# Fitting a nanobody to a helical patch on a bacterial peptidase

The nanobody covered a patch of a bacterial peptidase formed by two helical stretches and the loop between them, with aromatic side chains lying near acidic and basic ones. All structures and binding effects described here were computed, and none was measured.

Target sequence: MIRSFRHKGLRAFWEKGETQKLPAERVGRIERMLDRLNSATEPGDMDVPSYRFHRLKGTRTGTYAVTVSGNWRLTFQWEDGDATNVNFEDYH

Starting nanobody: QLQLVESGGGLVQAGGSLRLSCTASGSAYAMGWFRQGPGKEREFVAVIYVYSGTTYYVDSVKGRFTISRDNAKNTLYLQMNSLKSEDTAVYYCAAITGRFEPPKYWGKGTRVTVSS

Predicted complex (target, then binder):
């Protein structure tokens, strides 16, 4: 399940349906990714070909990423069977 | 405020088909169909999540009913195939404004009667 968000716009969308802080054309994809993440029992459940699932390295070790579009990622950490600190970030 | 107007109910023979429509005055996070049979409580039938297009159904209608939405017309549909007498109910359109909230807006309902 998703336990927490870092990105306030993601949380507002997930909990209240507010879309103002997300790219309008990607809201549907973001919701499908969040739905899958909420149902996941391990990080690897996000390993879908079109998602480009991977672990981050260096100071970001312990963080996982999937690609929303271009350089934009959903990132998350994993604690006790739950996704934590779910974020939407520009990846350069 | 969101207004919901159902239509398309009527009398139909068992095994037949019917399509319900619900015109909405605006957008919601999710839209769904509920029904209330004679002497029963209102029960969930189907929901569609507006942005992702994800759908869910109560088990008793899976494979027979299809929920869909026309974004341009703000119209929700329920295609009901292989109708059975237990499908007899008043069908309500509902709008949900948040993932963890109960439906907030309801239509007045449209009656479906399935005869043998």
């Amino acid at each position: 399940m998703i336990r927490s968000f870092r990105h306030k716009g993601l949380r507002a969308f997930w909990e209240k349906g507010e879309t103002q802080k997300l790219p309008a054309e990607r809201v549907g994809r973001i919701e499908r990714m969040l739905d899958r993440l909420n149902s996941a029992t391990e990080p690897g459940d996000m390993d879908v070909p079109s998602y480009r699932f991977h672990r981050l390295k260096g100071t970001r070790t312990g963080t996982y990423a999937v690609t929303v579009s271009g350089n934009w990622r959903l990132t998350f950490q994993w604690e006790d069977g739950d996704a934590t600190n779910v974020n939407f970030e520009d990846y350069h | 405020q969101l207004q919901l107007v159902e239509s398309g109910g009527g009398l139909v023979q068992a095994g037949g088909s019917l399509r319900l429509s619900c015109t909405a005055s605006g957008s919601a996070y999710a839209m769904g169909w509920f029904r209330q049979g004679p002497g029963k409580e209102r029960e969930f039938v189907a929901v569609i999540y507006v942005y992702s297009g994800t759908t869910y159904y109560v088990d008793s209608v899976k494979g027979r009913f299809t929920i869909s939405r026309d974004n341009a017309k703000n119209t929700l549909y329920l295609q009901m195939n292989s109708l059975k007498s237990e499908d007899t109910a008043v069908y309500y359109c509902a709008a949900i404004t948040g993932r963890f909230e109960p439906p907030k807006y309801w239509g007045k309902g449209t009656r479906v009667t399935v005869s043998s």

Numbering runs sequentially along each chain and follows no antibody scheme. On the target, one helix supplied F13, W14, E15 and K16, the loop G17 and T19, and the other helix V27, G28, E31, R32 and D35. Each mutant was made from, and compared with, the working design, meaning the best one so far. The starting nanobody could not be placed reliably on the target, so its contacts were unknown.

## The binder's CDR2 and CDR3 loops

Y51I/G98W replaced an aromatic ring in the binder's CDR2 with a branched chain and put tryptophan at a CDR3 glycine. The predicted effect was unfavorable for binding. Placement remained uncertain, and neither substitution could be blamed individually.

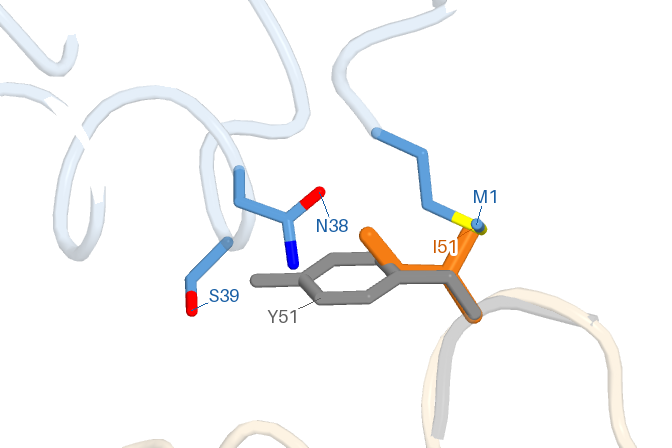
Y51I near target M1, N38 and S39, with the old binder laid onto the new pose (old side chain gray, new orange, target residues blue). Dashes in these pictures mark polar contacts in a single prediction; the description keeps to bonds found in a majority of the models.

R99V exchanged a long, positive CDR3 side chain for a short, nonpolar one. Given this substitution, the binder was expected to bind worse. No dependable pose emerged to explain why, though arginine's charge or reach may have mattered.

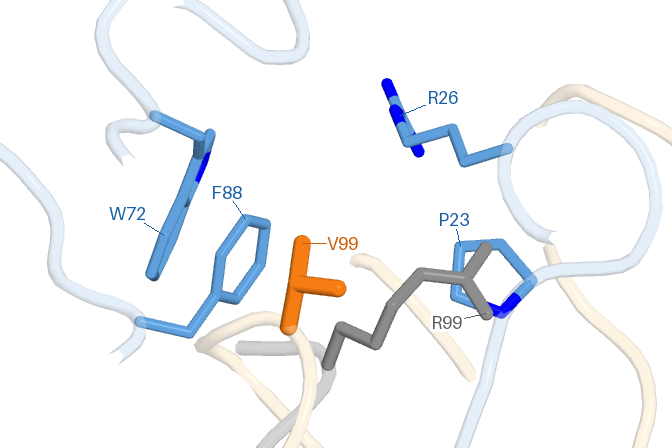
R99V near target P23, R26, W72 and F88, with the old binder laid onto the new pose.

R99Q/F100K moved that positive charge one position along, at the expense of an aromatic ring. The mutant was predicted to bind worse. Its position was also unresolved, and the two substitutions' effects could not be separated.

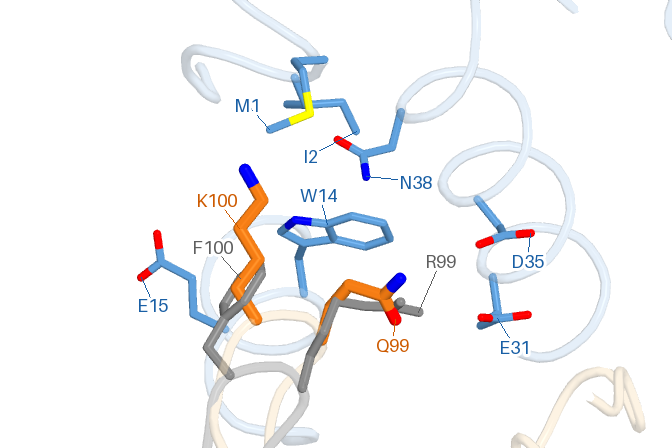
R99Q/F100K with target residues including W14, E15, E31 and D35.

G98A added just a methyl group to the CDR3 glycine. In silico, affinity improved, and this mutant became the working design. The binder now adopted a credible pose, with its A98 resting against target K16. Alanine restricts the backbone more than glycine does, so it may have steadied the loop while taking little room.

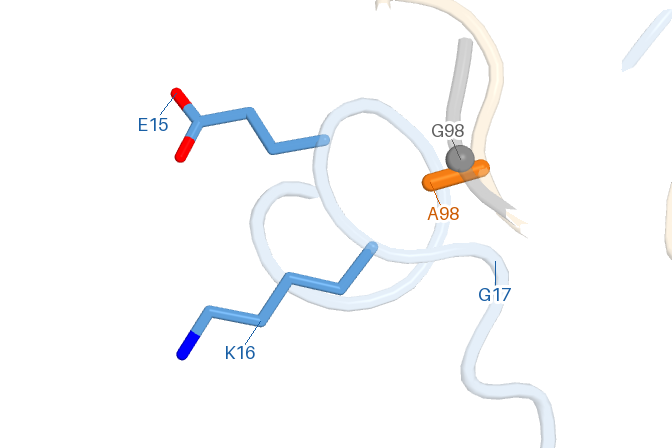
G98A beside target E15, K16 and G17.

## Binder side chains facing the two helices

T54W enlarged a CDR2 threonine that only grazed target D35. My read of the prediction was a probable loss in affinity. The pose became uncertain, perhaps because a large indole suited this charged edge poorly.

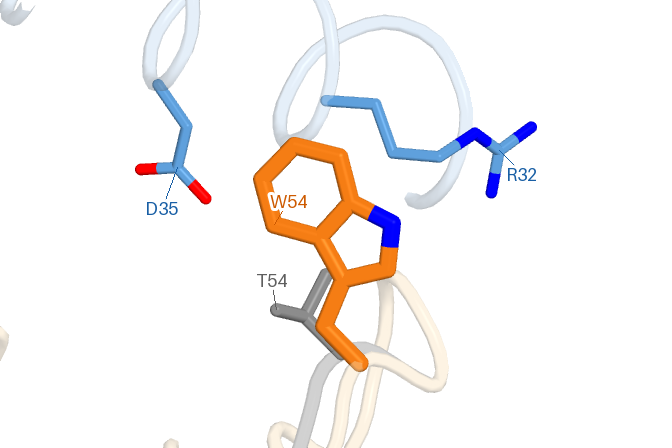
T54W beside target R32 and D35.

A98W put the largest side chain where the binder's alanine had met target K16. Our model suggested that it severely hindered recognition. No reliable placement survived, plausibly because a space that accepted a methyl group could not hold two fused rings.

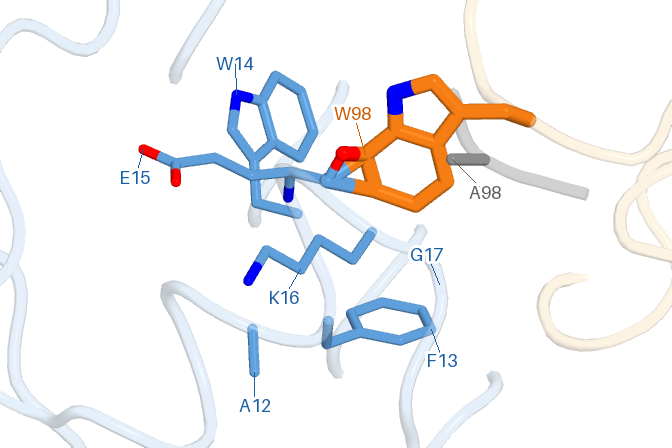
A98W with target residues A12 through G17.

Y51F/S52T removed a hydroxyl and added a methyl in CDR2. Binder Y51 had lain against target F13, T19 and V27. Binder S52 had made backbone hydrogen bonds with target E31 and R32, also touching E31 and forming another hydrogen bond to it. The computed effect was strongly unfavorable for binding. The pose was no longer trustworthy, suggesting that this closely fitted segment was sensitive to at least one of these conservative changes.

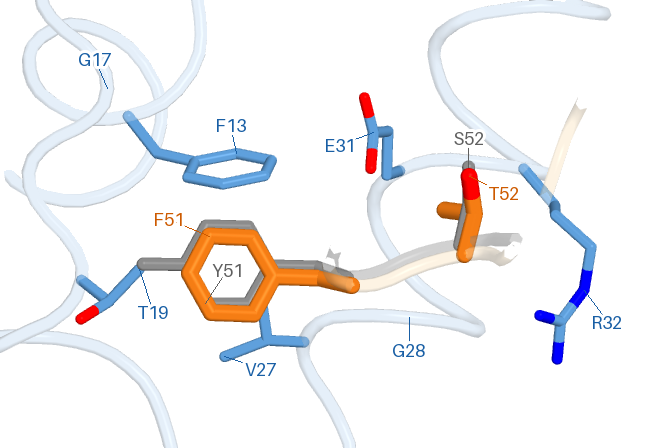
Y51F/S52T laid onto the earlier design's pose, with target F13, T19, V27, E31 and R32 among the residues drawn.

## Around the target's F13, connecting loop and E31

Y29S/S52N shrank a CDR1 tyrosine and lengthened the serine that had bonded to target E31 and R32. Binder Y29 had leaned on target F13, G17 and E31 and hydrogen-bonded to E31. With this pair, the binder was expected to bind far worse. It could not be placed with confidence. Lost ring packing, crowding at position 52, or both could have been responsible.

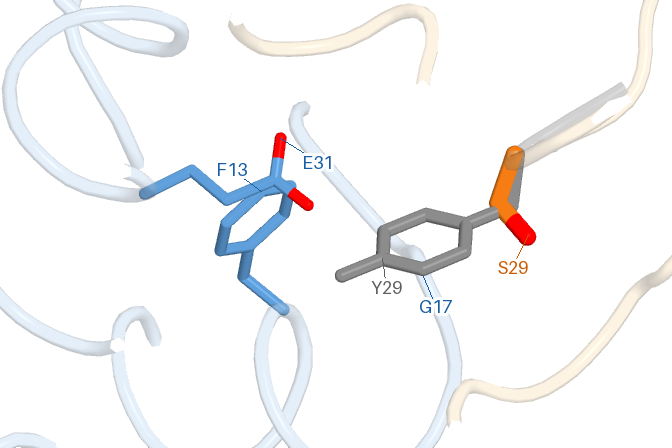
Y29S laid onto the earlier design's pose, near target F13, G17 and E31.

Y29I swapped the same tyrosine for a sizable aliphatic residue. The mutant was predicted to bind about as well and was not kept. Binder I29 sat against target K16 and G17, giving up F13 and E31, and binder A98 lost its K16 contact. Meanwhile, binder R99 gained hydrogen bonds to the backbone of target W14 and E15, which may have offset those losses.

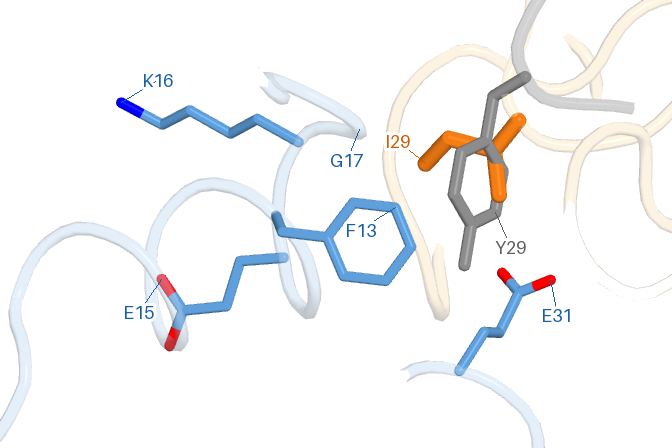
Y29I with target F13, E15, K16, G17 and E31.

Y51W enlarged the binder ring lying on target F13, T19 and V27. In silico, affinity declined relative to the working design. The pose became doubtful. Aromatic character alone was apparently insufficient, and tyrosine's shape or hydroxyl may have mattered.

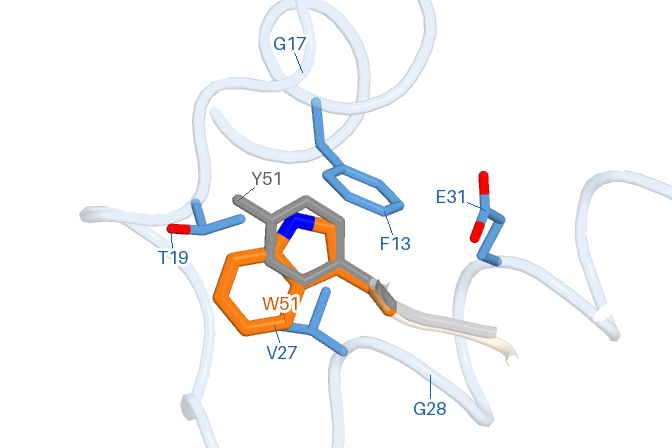
Y51W amid target residues including F13, T19 and V27.

T97W added bulk to a CDR3 residue that just brushed target K16 and G17. I read the prediction as a probable loss in affinity. There were no reliable new contacts to explain it, although tryptophan might have disturbed the loop's shape.

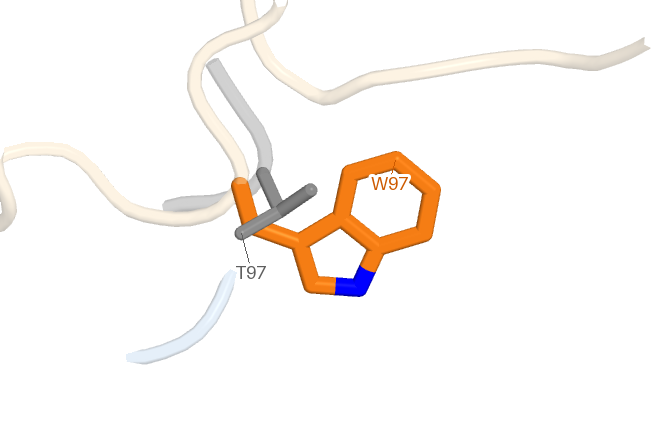
T97W, with no target residue close enough to draw.

Y29Q/F100R made two binder aromatics polar. Y29 had contacted target F13, G17 and E31, while F100 had covered target W14 and E15. The model suggested that the pair hindered recognition. The binder lost its defined placement, possibly because flexible polar chains replaced flat packing surfaces poorly at one or both sites.

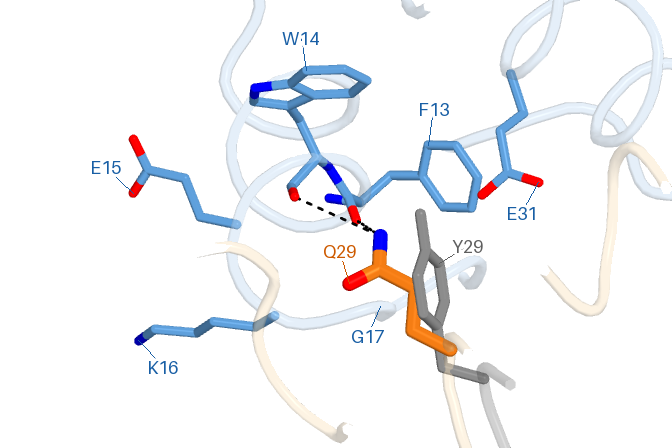
Y29Q with target F13 through G17 and E31.

A98T introduced a branched, polar side chain where the binder touched target K16. The predicted effect was unfavorable for binding, and the pose became unclear. Together with the tryptophan result, this suggested little room for anything beyond alanine.

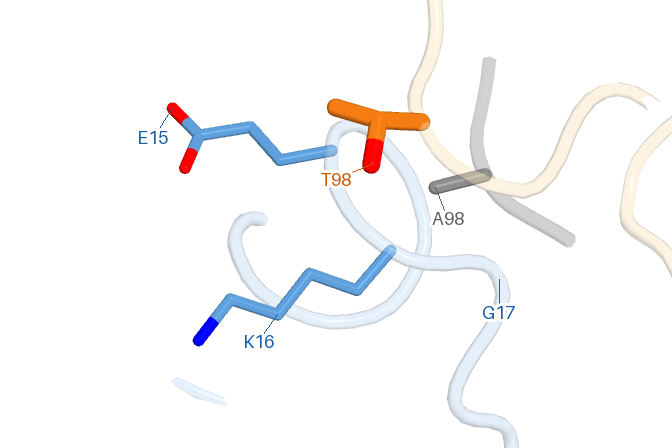
A98T beside target E15, K16 and G17.

Y29H put a smaller, more polar ring in place of the tyrosine on target F13, G17 and E31. Given histidine, the binder was expected to bind about the same, so the working design stood. Binder H29 kept the hydrogen bond to target E31 but packed only against G17. Elsewhere, binder Y49 settled onto target E31, binder T54 and R99 gained hydrogen bonds to target D35 and the W14 backbone respectively, and binder A98 left target K16. Gains and losses seemed to cancel.

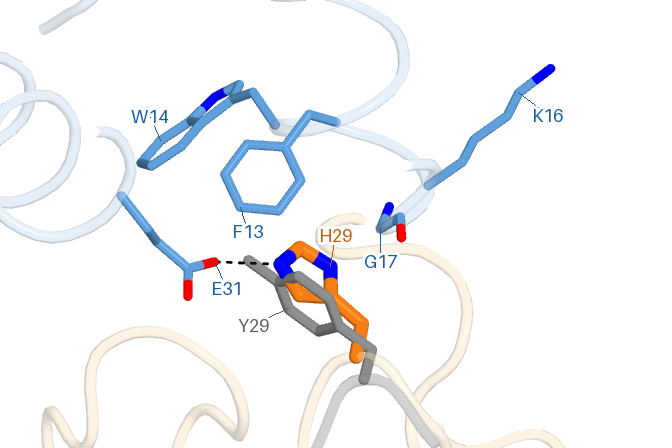
Y29H with target F13, W14, K16, G17 and E31.

Y49F/S52T removed the hydroxyl from a CDR2 tyrosine that scarcely reached target E31, and branched the serine bonded to target E31 and R32. The mutant was predicted to bind far worse and had no dependable pose. Every mutant altering binder S52 had fared very badly, which cast suspicion on that position, although each had carried a second substitution.

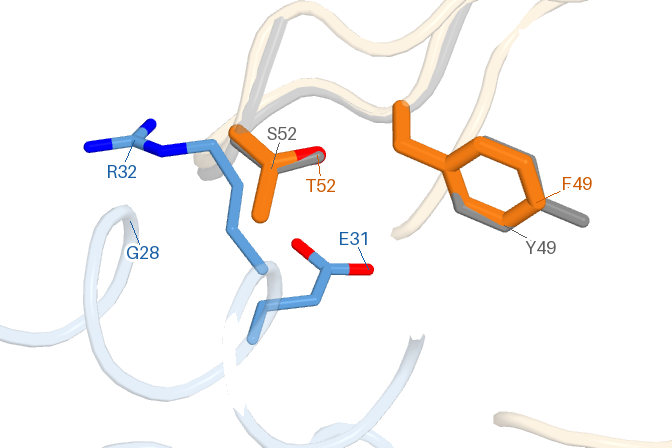
Y49F/S52T laid onto the earlier design's pose, near target G28, E31 and R32.

Y29F deleted the hydroxyl that had bonded to target E31, leaving the ring that had touched F13, G17 and E31. In silico, affinity improved, and Y29F joined G98A in the working design. The ring retained those packing partners. Binder R99 gained a hydrogen bond to the backbone of target W14, while binder S52 lost one to E31 but kept its backbone bonds. Packing seemed more important than hydrogen bonding at position 29, perhaps because burying a hydroxyl means stripping away its water.

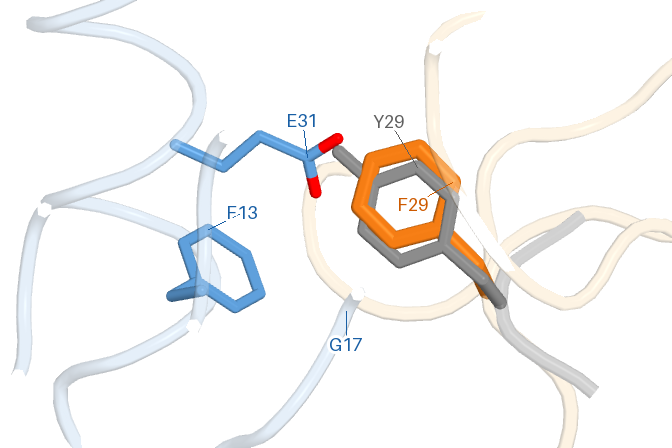
Y29F beside target F13, G17 and E31.

## Across the patch, from one helix to the other

Y51W/A98L enlarged both the binder ring on target F13, T19 and V27 and the alanine on target K16. My read of the prediction was a probable large loss in affinity. Placement was again uncertain. Y51W had already been unfavorable alone, and leucine may have added crowding at position 98.

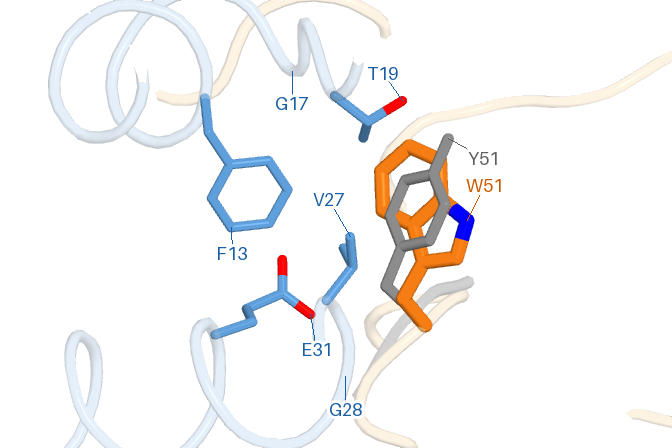
Y51W with target F13, G17, T19, V27, G28 and E31.

Y49R/T97S placed a positive charge where the binder's tyrosine had skimmed target E31, and trimmed the threonine lightly touching target K16 and G17. Our model suggested that the pair greatly enhanced recognition, and both were carried forward. Binder R49 formed salt bridges with target E31 and D35, while S97 kept the same faint contacts. Binder F29 lost target G17, and binder R99 lost its bond to the target's W14 backbone. The two acids lay about one helical turn apart, a spacing that arginine's broad charged tip can span. That pairing was a plausible source of the gain, but neither substitution was tested alone.

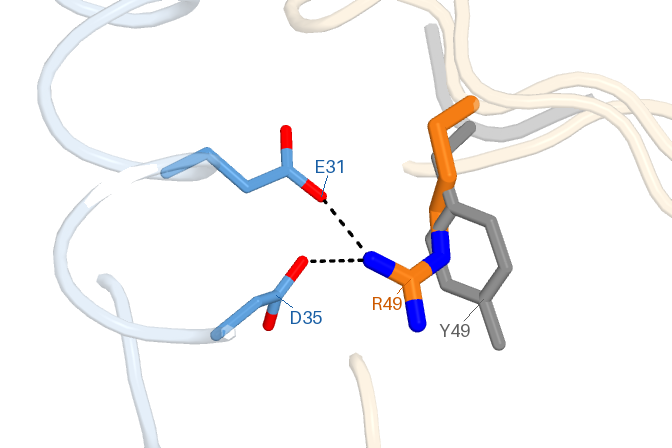
Y49R beside target E31 and D35.

F29N replaced the binder ring on target F13 and E31 with a small amide. The computed effect was strongly unfavorable for binding, and no convincing pose remained. Since isoleucine and histidine had been tolerated earlier, the position probably needed a ring or substantial nonpolar surface, and asparagine offered neither.

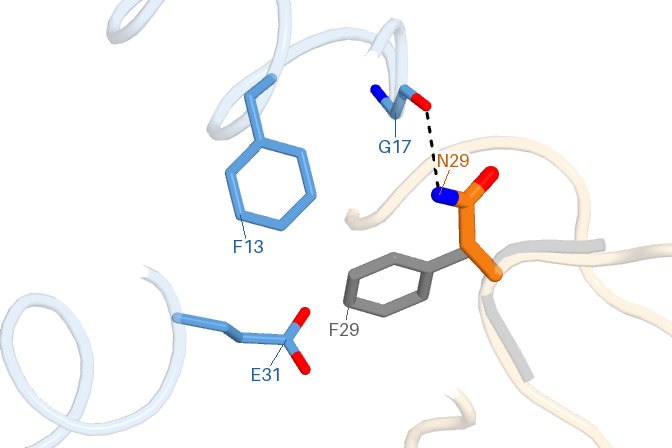
F29N beside target F13, G17 and E31.

## The interface as a whole

The best design carried Y29F/Y49R/T97S/G98A. It was predicted to bind far better than the starting nanobody, although confidence in its modelled interface was only moderate.

Final nanobody: QLQLVESGGGLVQAGGSLRLSCTASGSAFAMGWFRQGPGKEREFVAVIRVYSGTTYYVDSVKGRFTISRDNAKNTLYLQMNSLKSEDTAVYYCAAISARFEPPKYWGKGTRVTVSS

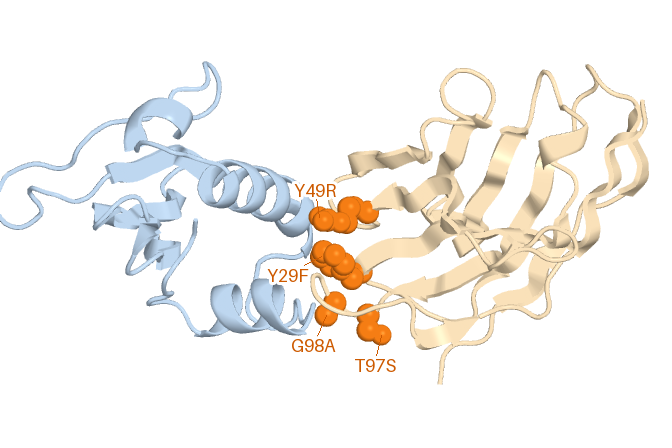
The final complex, with the target pale blue, the binder pale orange and side chains that differ from the start as orange spheres.

Facing the target's acidic pair, E31 and D35, the predictions favored positive charge. Binder R49, introduced together with S97, bridged to both acids, while binder R99 paired with D35 and lay against target W14. Binder S52 fitted closely against target E31 and R32 through backbone hydrogen bonds and appeared best left as serine.

Over the target's aromatic residues, the predictions favored rings on the binder: phenylalanine at 29 against target F13 and E31, tyrosine at 51 across F13, T19 and V27, and, less directly tested, phenylalanine at 100 on W14. Beside target K16, they preferred a small alanine at 98.

They argued against tryptophan at binder positions 51, 54, 97 and 98, even modest extra bulk at 98, small polar side chains at 29, and giving up the arginine at 99.